User: The target is the plasmid stabilization system protein ParE, from Pseudomonadota: MQLEWTQFALQDVERLSKFLFIRNPEAARKVVIMLADAPEMLLLHPQVGPPDESWYPREVRSLFVGSYEMIYELTDSHIIILRIWHTKEDR

The starting binder is a nanobody, numbered sequentially: EVQLVESGGGLVQPGGSLRLSCAASGRTSSINAMAWFRQAPGQEREFVAGILLLLDVQLYADSVRGRFTNSRDNSKNTLYLQMNSLRAEDTAVYYCAASPRFGYSIMPNPDRYDYWGQGTLVTVSS

Folding the sequences together gives this model.
């Protein structure tokens, strides 16, 4: 099982970090670390996040991390981080 | 594929400084983390310093914190290691490593790196 990040997910980390950086640079750094590390537990528990059946037949789930939601896809061989949203932002 | 080529090693006296370079080429856009490891004779390869390329988030081994600094040149895909206040125990072959993985806490684990350079020798001796 391999963990992969899309360019959109990496751009989401950058966007969310920069939004916070204006007020608190150290908090922004901690959020990057938290988001970078959070998906690693999915290698042990790939189905821990609740599914979103609107993506059927793709198995897409959410991992909630602090104030953030990480959207991931689960395949036979990969866990793919698709997007990351702040729980209070419009999508 | 990604190729990594280290340079800048050499002989230096204790207390001196060296700057190592790691030039990355090939499909470097897939790389999300880079690191330096070192290996002294008869020892296992040990983590020195790492960087998440998004926003340049850095991690240092305790033995080098405050003395060694990672930096990079985005236009050339080159990672630098500035080594100051060198000590005899810093003598080793230094290896550059790169990974598509983005995790911060896994940076010290050499098994997480897909690409490795050939190494550059640093000798700290009077």
């Amino acid at each position: 099982m391999q963990l992969e990040w899309t360019q959109f997910a990496l751009q989401d980390v950058e966007r969310l970090s920069k939004f916070l950086f204006i007020r608190n640079p150290e908090a922004a750094r901690k959020v990057v670390i938290m988001l970078a590390d959070a998906p690693e537990m999915l290698l042990l528990h790939p189905q821990v996040g609740p599914p979103d059946e609107s993506w059927y037949p793709r198995e897409v789930r959410s991992l909630f991390v602090g104030s953030y939601e990480m959207i991931y896809e689960l395949t036979d061989s990969h866990i793919i981080i698709l997007r990351i949203w702040h729980t209070k932002e419009d999508r | 594929e990604v190729q990594l080529v280290e340079s800048g090693g050499g002989l230096v006296q204790p207390g001196g400084s060296l700057r190592l370079s790691c030039a990355a080429s090939g499909r470097t856009s897939s790389i999300n983390a880079m690191a330096w490891f070192r290996q002294a004779p008869g020892q296992e390869r040990e983590f020195v310093a790492g960087i998440l390329l998004l926003l340049d988030v850095q991690l240092y081994a305790d033995s080098v914190r405050g003395r060694f600094t990672n930096s990079r040149d985005n236009s050339k895909n080159t990672l630098y290691l500035q080594m100051n206040s060198l000590r005899a125990e810093d003598t080793a072959v230094y290896y550059c490593a790169a990974s598509p993985r983005f995790g911060y806490s896994i940076m010290p684990n050499p098994d997480r790196y897909d690409y490795w350079g050939q190494g550059t020798l640093v000798t700290v001796s009077s």

Where is the site?

Reply: It spans target helix residues L10, V13, E14, R29, V32, I33, A36, D37, E40 and L43, plus strand residues L3 and W5. The binder approaches with its CDR2 and CDR3 loops. All structures and outcomes here are model predictions, and experiments might disagree. Each candidate is compared with the parent, the best design so far.

User: What does S29→Y/G103→Y do?

Reply: Binder S29 in CDR1 grazes target Q7, and G103 in CDR3 grazes target A36, D37 and E40. Predicted binding is much weaker. Y29 finds no steady partner, Y103 adds nothing, and several CDR2 contacts disappear. A ring at 103 may crowd the helix.

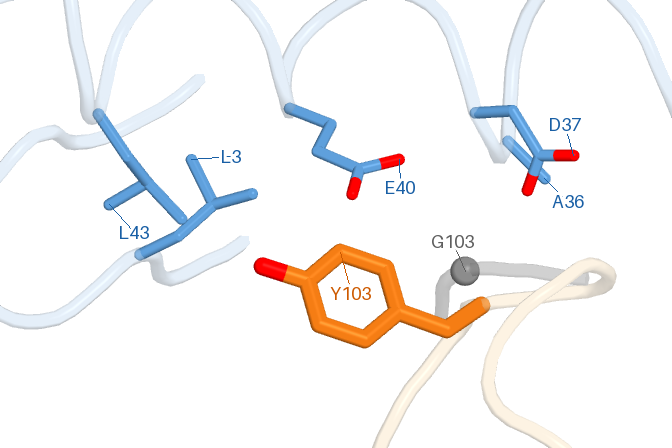
G103→Y near target A36, D37 and E40, with the old side chain gray, the new orange and target residues blue. Throughout, dashed lines are the polar contacts of just the one model drawn; the text goes by what most predictions agree on, which may be fewer bonds.

User: And L54→I/Q58→T/P100→S?

Reply: In CDR2, L54 rests against target L10, V13 and E14, and Q58 makes a backbone hydrogen bond to target R29. P100 in CDR3 has no steady contact. The predicted effect is positive, making this the parent. I54 keeps V13 and E14, T58 keeps the bond, and binder L55 moves from target E14 to S17, F21 and A28. That more hydrophobic setting may suit leucine, though no single mutation can be credited.

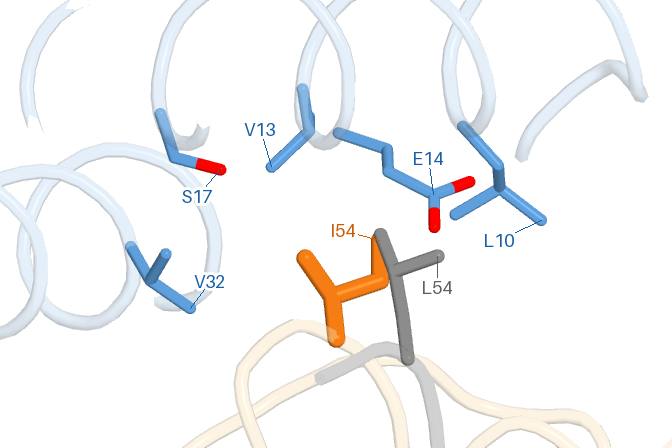
L54→I beside target L10, V13 and E14.

User: What about R101→V/Y104→V in CDR3?

Reply: R101 has no steady partner in this parent, while Y104 lies on target I33 and makes a backbone hydrogen bond to D37. The pair is predicted to be very damaging. The binder docks differently, with V104 at target L10, Q11 and E14, so the tyrosine may help set the orientation.

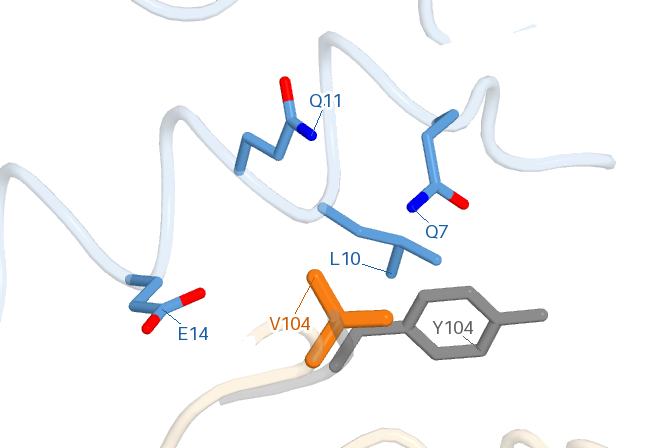
Y104→V near target L10, Q11 and E14, with the two binders overlaid.

User: How does L52→F/L55→D/S105→G fare?

Reply: L52 in CDR2 brushes target V32 and A36, L55 sits against target S17, F21, A28 and V32, and S105 in CDR3 hydrogen-bonds to target D37 through backbone and side chain. The predicted effect is strongly negative, with no reliable docking. Aspartate probably suits that hydrophobic patch poorly, and glycine lacks serine's hydroxyl.

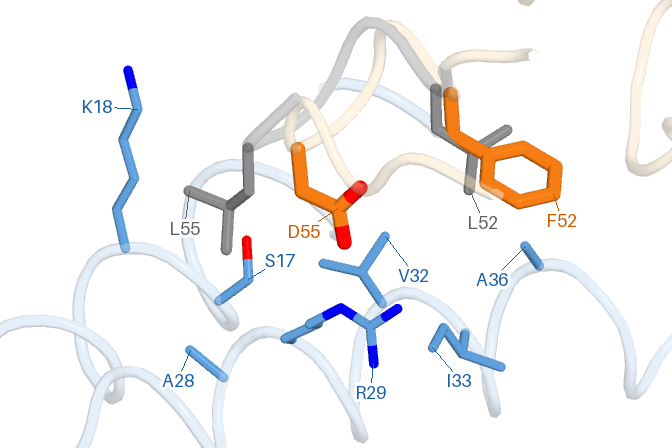
L55→D/L52→F overlaid near target S17, A28, V32 and A36.

User: What happens with F102→L/Y104→R?

Reply: F102 in CDR3 nestles among target W5, L10, V13 and A36, and Y104 covers target I33. Predicted binding is far weaker. R104 retains the tyrosine's contacts, but L102 reaches only W5 and A36, suggesting that leucine underfills this hydrophobic pocket.

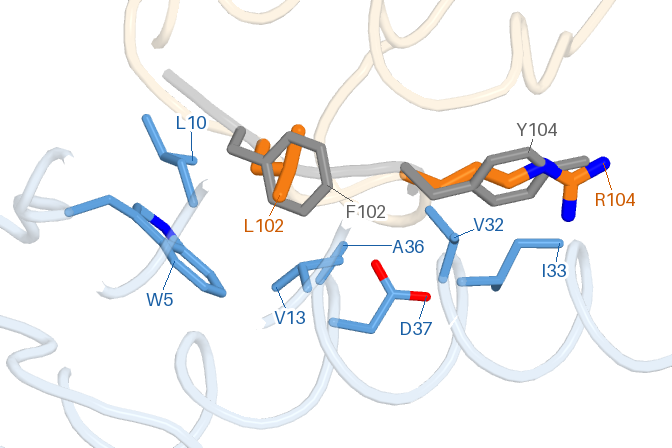
F102→L/Y104→R among target W5, L10, I33 and D37.

User: And S29→D/T58→Q?

Reply: S29 has no steady contact, and T58 has its backbone bond to target R29. The pair is predicted to be tolerated, with about equal binding, and the parent stays. Neither new residue holds the target steadily, so that bond appears dispensable.

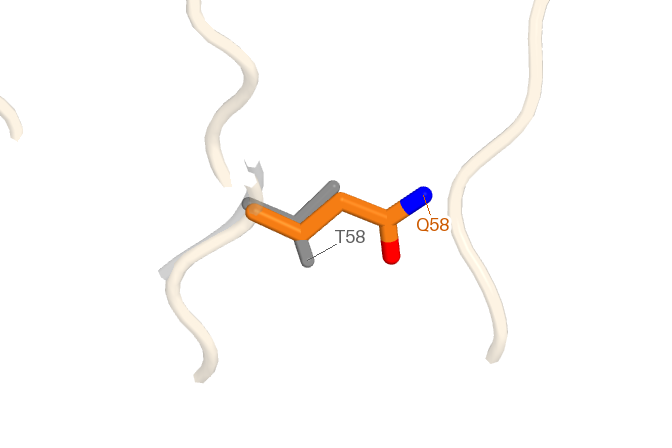
T58→Q, with no target residue close enough to draw.

User: What does I54→D/F102→K do?

Reply: I54 leans on target V13 and E14, and F102 fills the pocket by target W5. Predicted binding is much weaker, and no convincing complex forms. Both mutations put charge on hydrophobic surface, and aspartate may also repel E14.

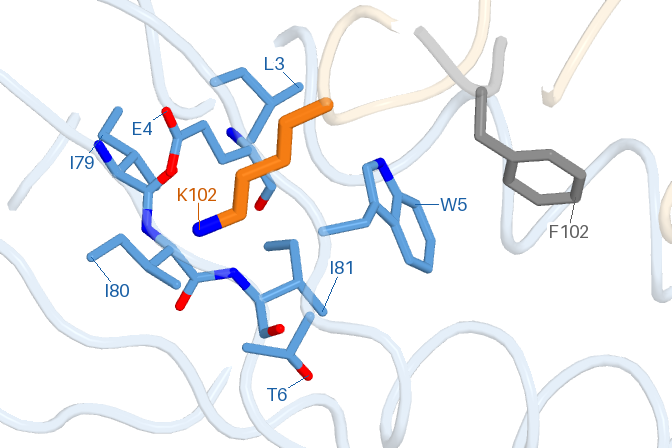
F102→K overlaid near target L3, W5 and I81.

User: How about I54→M/V57→N?

Reply: I54 touches target V13 and E14, while V57 in CDR2 lies against target R29, V32 and I33. The predicted effect is sharply negative, leaving the placement uncertain. Polar asparagine may fit V32 and I33 badly, and flexible methionine may pack less well than isoleucine.

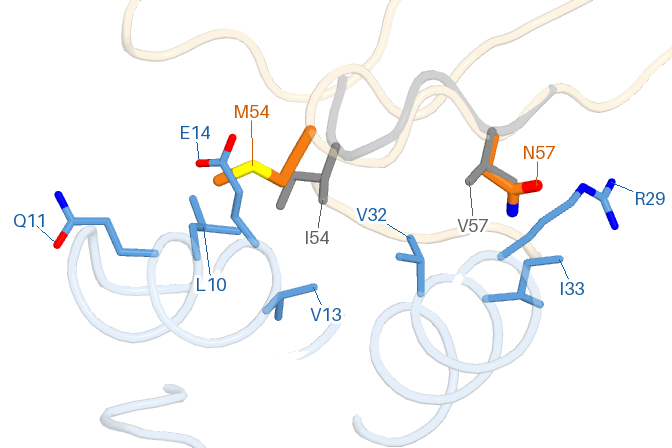
I54→M/V57→N overlaid near target V13, E14, V32 and I33.

User: And L55→G/F102→N/Y104→I?

Reply: L55 covers the target patch around F21, F102 occupies its pocket, and Y104 meets target I33 and D37. Together these are predicted to be highly damaging. G55 loses steady contact, I104 keeps the tyrosine's partners, and N102 holds only target W5. The poorly filled pocket is a plausible cause.

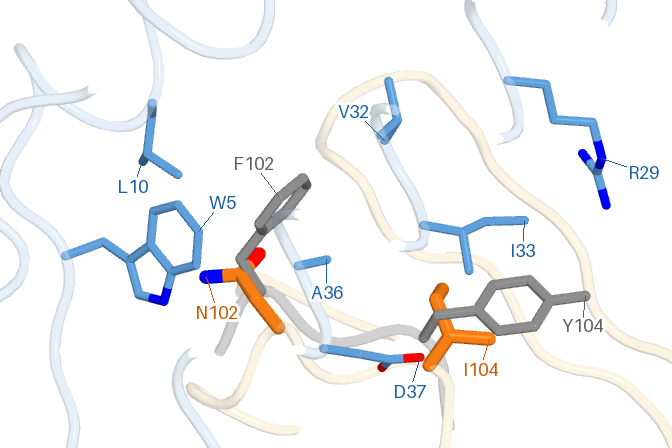
F102→N/Y104→I among target W5, L10, I33 and D37.

User: What comes of L52→R/Y104→K?

Reply: L52 only skims target V32 and A36, and Y104 rests on target I33. Predicted binding is far weaker, with no dependable pose. Placing charges beside these nonpolar residues is probably costly, even with the acidic target D37 nearby.

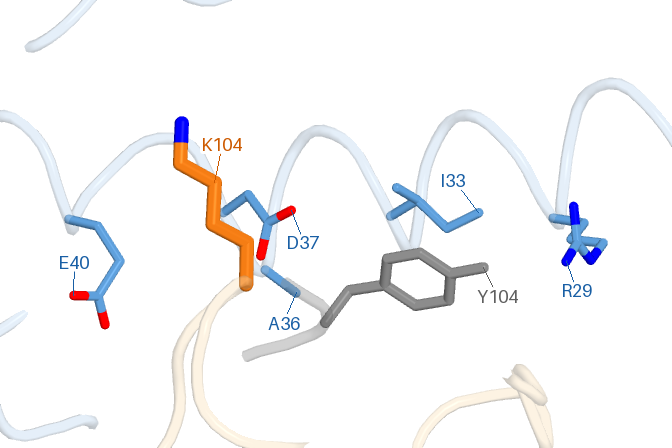
Y104→K overlaid near target R29, I33 and D37.

User: What about V57→R/R101→M/F102→K?

Reply: V57 contacts target R29, V32 and I33, R101 has no steady partner, and F102 sits by target W5. The predicted effect is strongly negative, and the docking is unresolved. Arginine may repel R29, while lysine again brings charge to the hydrophobic pocket.

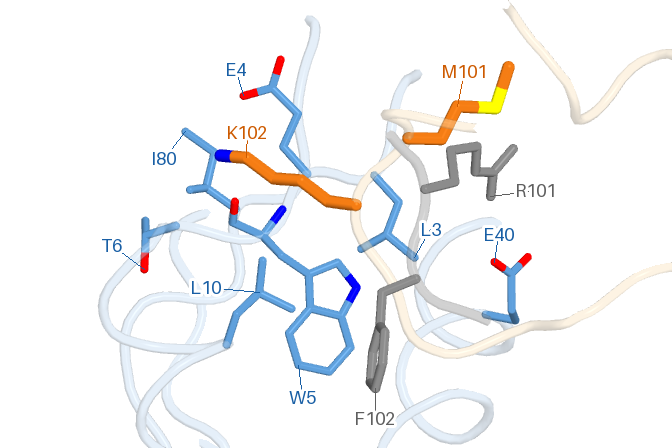
F102→K/R101→M overlaid near target W5, L10 and E40.

User: And V57→P/T58→L?

Reply: V57 lies on the target helix at V32 and I33, and T58 bonds to target R29. These are predicted to be very damaging. Both positions lose steady contact, and binder L55 replaces I54 at target V13 and E14. Proline may distort the CDR2 backbone.

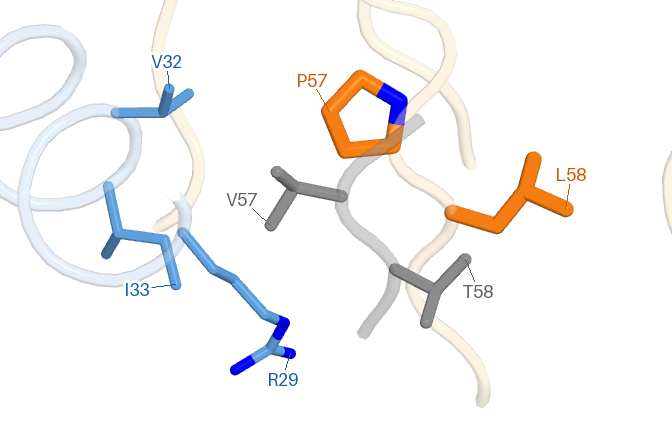
V57→P/T58→L beside target R29, V32 and I33.

User: How does L52→F/S105→I do?

Reply: L52 grazes target V32 and A36, and S105 hydrogen-bonds to target D37. Predicted binding is much weaker. The pose shifts, F52 has no steady partner, and I105 presses against target D37 and E40, keeping only the backbone bond. A greasy side chain likely suits those acids less than a hydroxyl does.

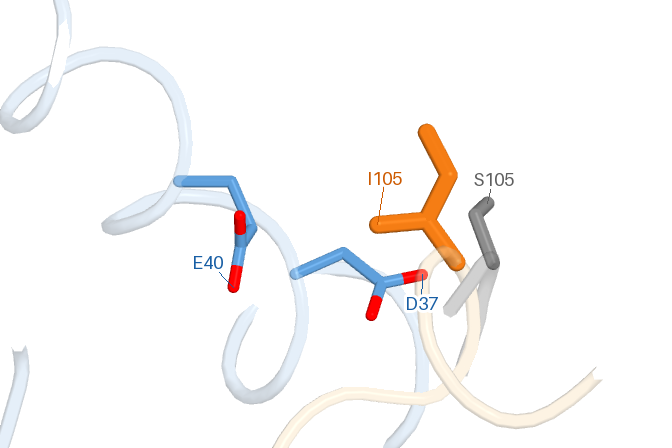
S105→I beside target D37 and E40.

User: What does L55→G/M107→L do?

Reply: L55 touches target S17, F21, A28 and V32, while M107 in CDR3 has no steady contact. The pair is predicted to be advantageous and becomes the parent. G55 just brushes V32 and L107 stays unengaged, so contacts do not explain the gain. This does suggest that the earlier candidate with G55 suffered from its CDR3 mutations.

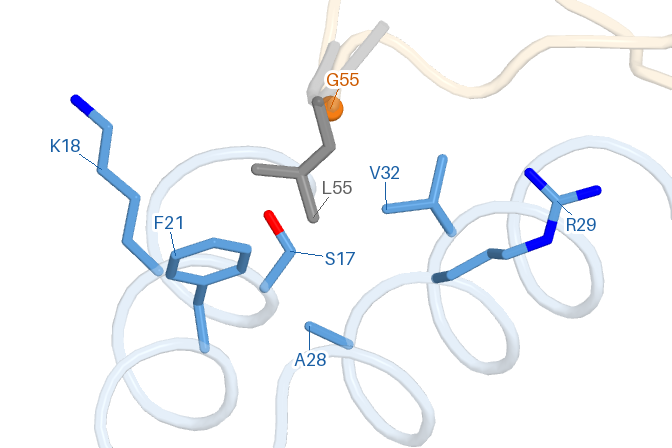
L55→G near target S17, F21, A28 and V32.

User: And R101→F/I106→R?

Reply: R101 has no steady partner, and I106 in CDR3 lightly touches target E40. Predicted binding is stronger, so this candidate is carried forward. R106 forms a salt bridge with E40, and binder F102 gains a backbone hydrogen bond to target W5. F101 makes no steady contact. The charge pairing is a likely contributor, though it is not isolated.

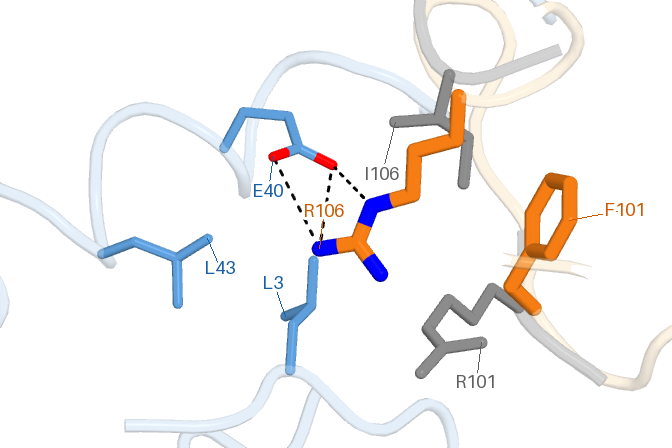
I106→R/R101→F near target L3, E40 and L43.

User: What about G103→D/S105→R?

Reply: G103 skims target A36 and D37, and S105 hydrogen-bonds to D37. The predicted effect is negative. R105 forms salt bridges with target D37 and E40, but D103 sits close to those same acids, and the bond from F102 to target W5 is lost. Repulsion may outweigh the new attraction.

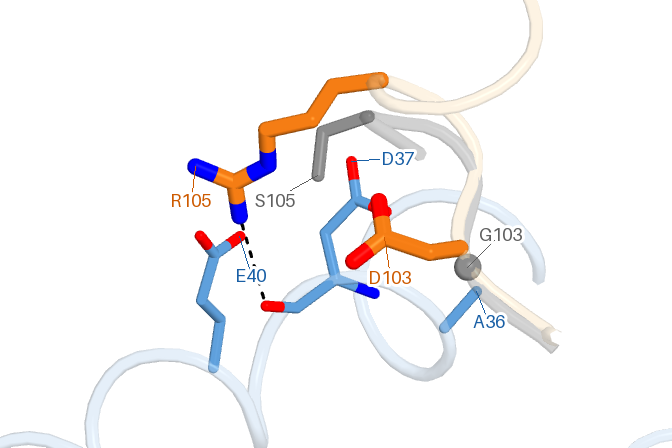
S105→R/G103→D beside target A36, D37 and E40.

User: And L52→F/G103→E?

Reply: L52 brushes target V32 and A36, and G103 grazes target A36 and D37. This is predicted to be severely damaging. F52 settles on A36, but E103 approaches the like-charged target E40. The F102 backbone bond and the S105 side-chain bond both vanish. As with tyrosine and aspartate, position 103 may lack room, with repulsion adding to the cost.

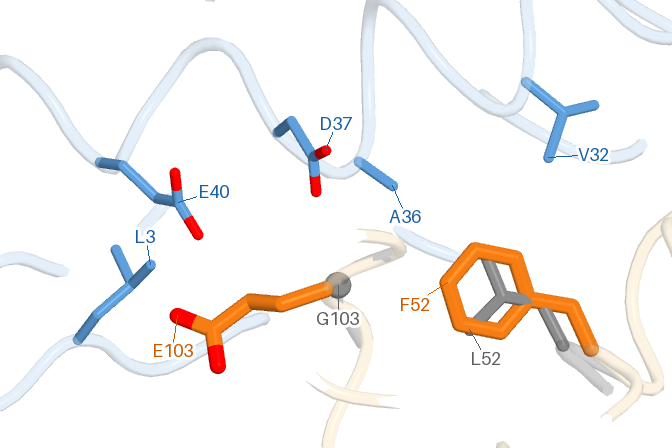
G103→E/L52→F near target V32, A36, D37 and E40.

User: How does L52→E/F102→T fare?

Reply: L52 lies lightly on target V32 and A36, while F102 fills its pocket and bonds to target W5. Predicted binding is far weaker, without a credible pose. Threonine is probably too small and polar for the pocket, and glutamate faces nonpolar surface.

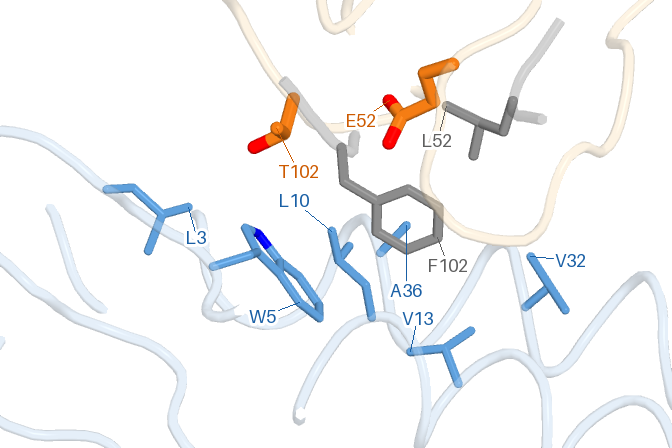
F102→T/L52→E overlaid near target W5, L10, V13 and V32.

User: Which design is best overall?

Reply: It carries L54→I/L55→G/Q58→T/P100→S/R101→F/I106→R/M107→L, and its predicted binding is much stronger than at the start, with a confidently modelled interface: EVQLVESGGGLVQPGGSLRLSCAASGRTSSINAMAWFRQAPGQEREFVAGILLIGDVTLYADSVRGRFTNSRDNSKNTLYLQMNSLRAEDTAVYYCAASSFFGYSRLPNPDRYDYWGQGTLVTVSS

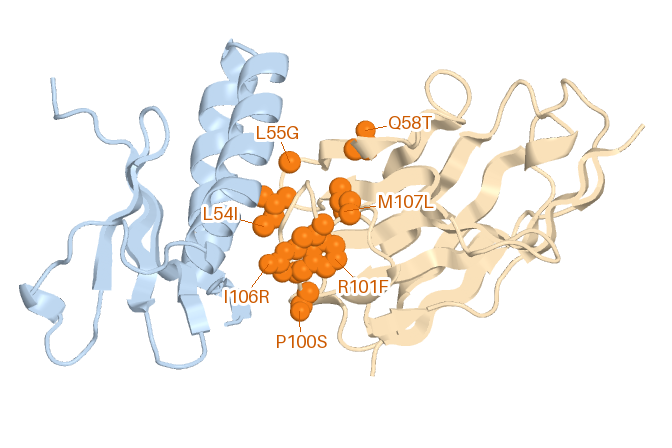
The whole final complex, target pale blue and binder pale orange, with side chains that differ from the start as orange spheres.

User: What does this target want from a binder?

Reply: The predictions favor a hydrophobic center with polar partners at its acidic edge. Binder F102 puts an aromatic ring among target W5, L10, V13 and A36. Branched, nonpolar I54 covers target L10, V13 and E14, and V57 covers target R29, V32 and I33. Binder Y104 lies on target I33 and hydrogen-bonds to R29 and D37. At the edge, the hydroxyl of binder S105 meets target D37, and the positive R106 pairs with target E40. Binder position 55 needs no side chain, and 58 accepts threonine or glutamine.

The predictions disfavor replacing F102 or Y104, charged or polar residues at 54 and 57, proline at 57, bulk or charge at 52, and bulky or acidic residues in place of G103. Because every candidate combines mutations, these single-position preferences remain inferences.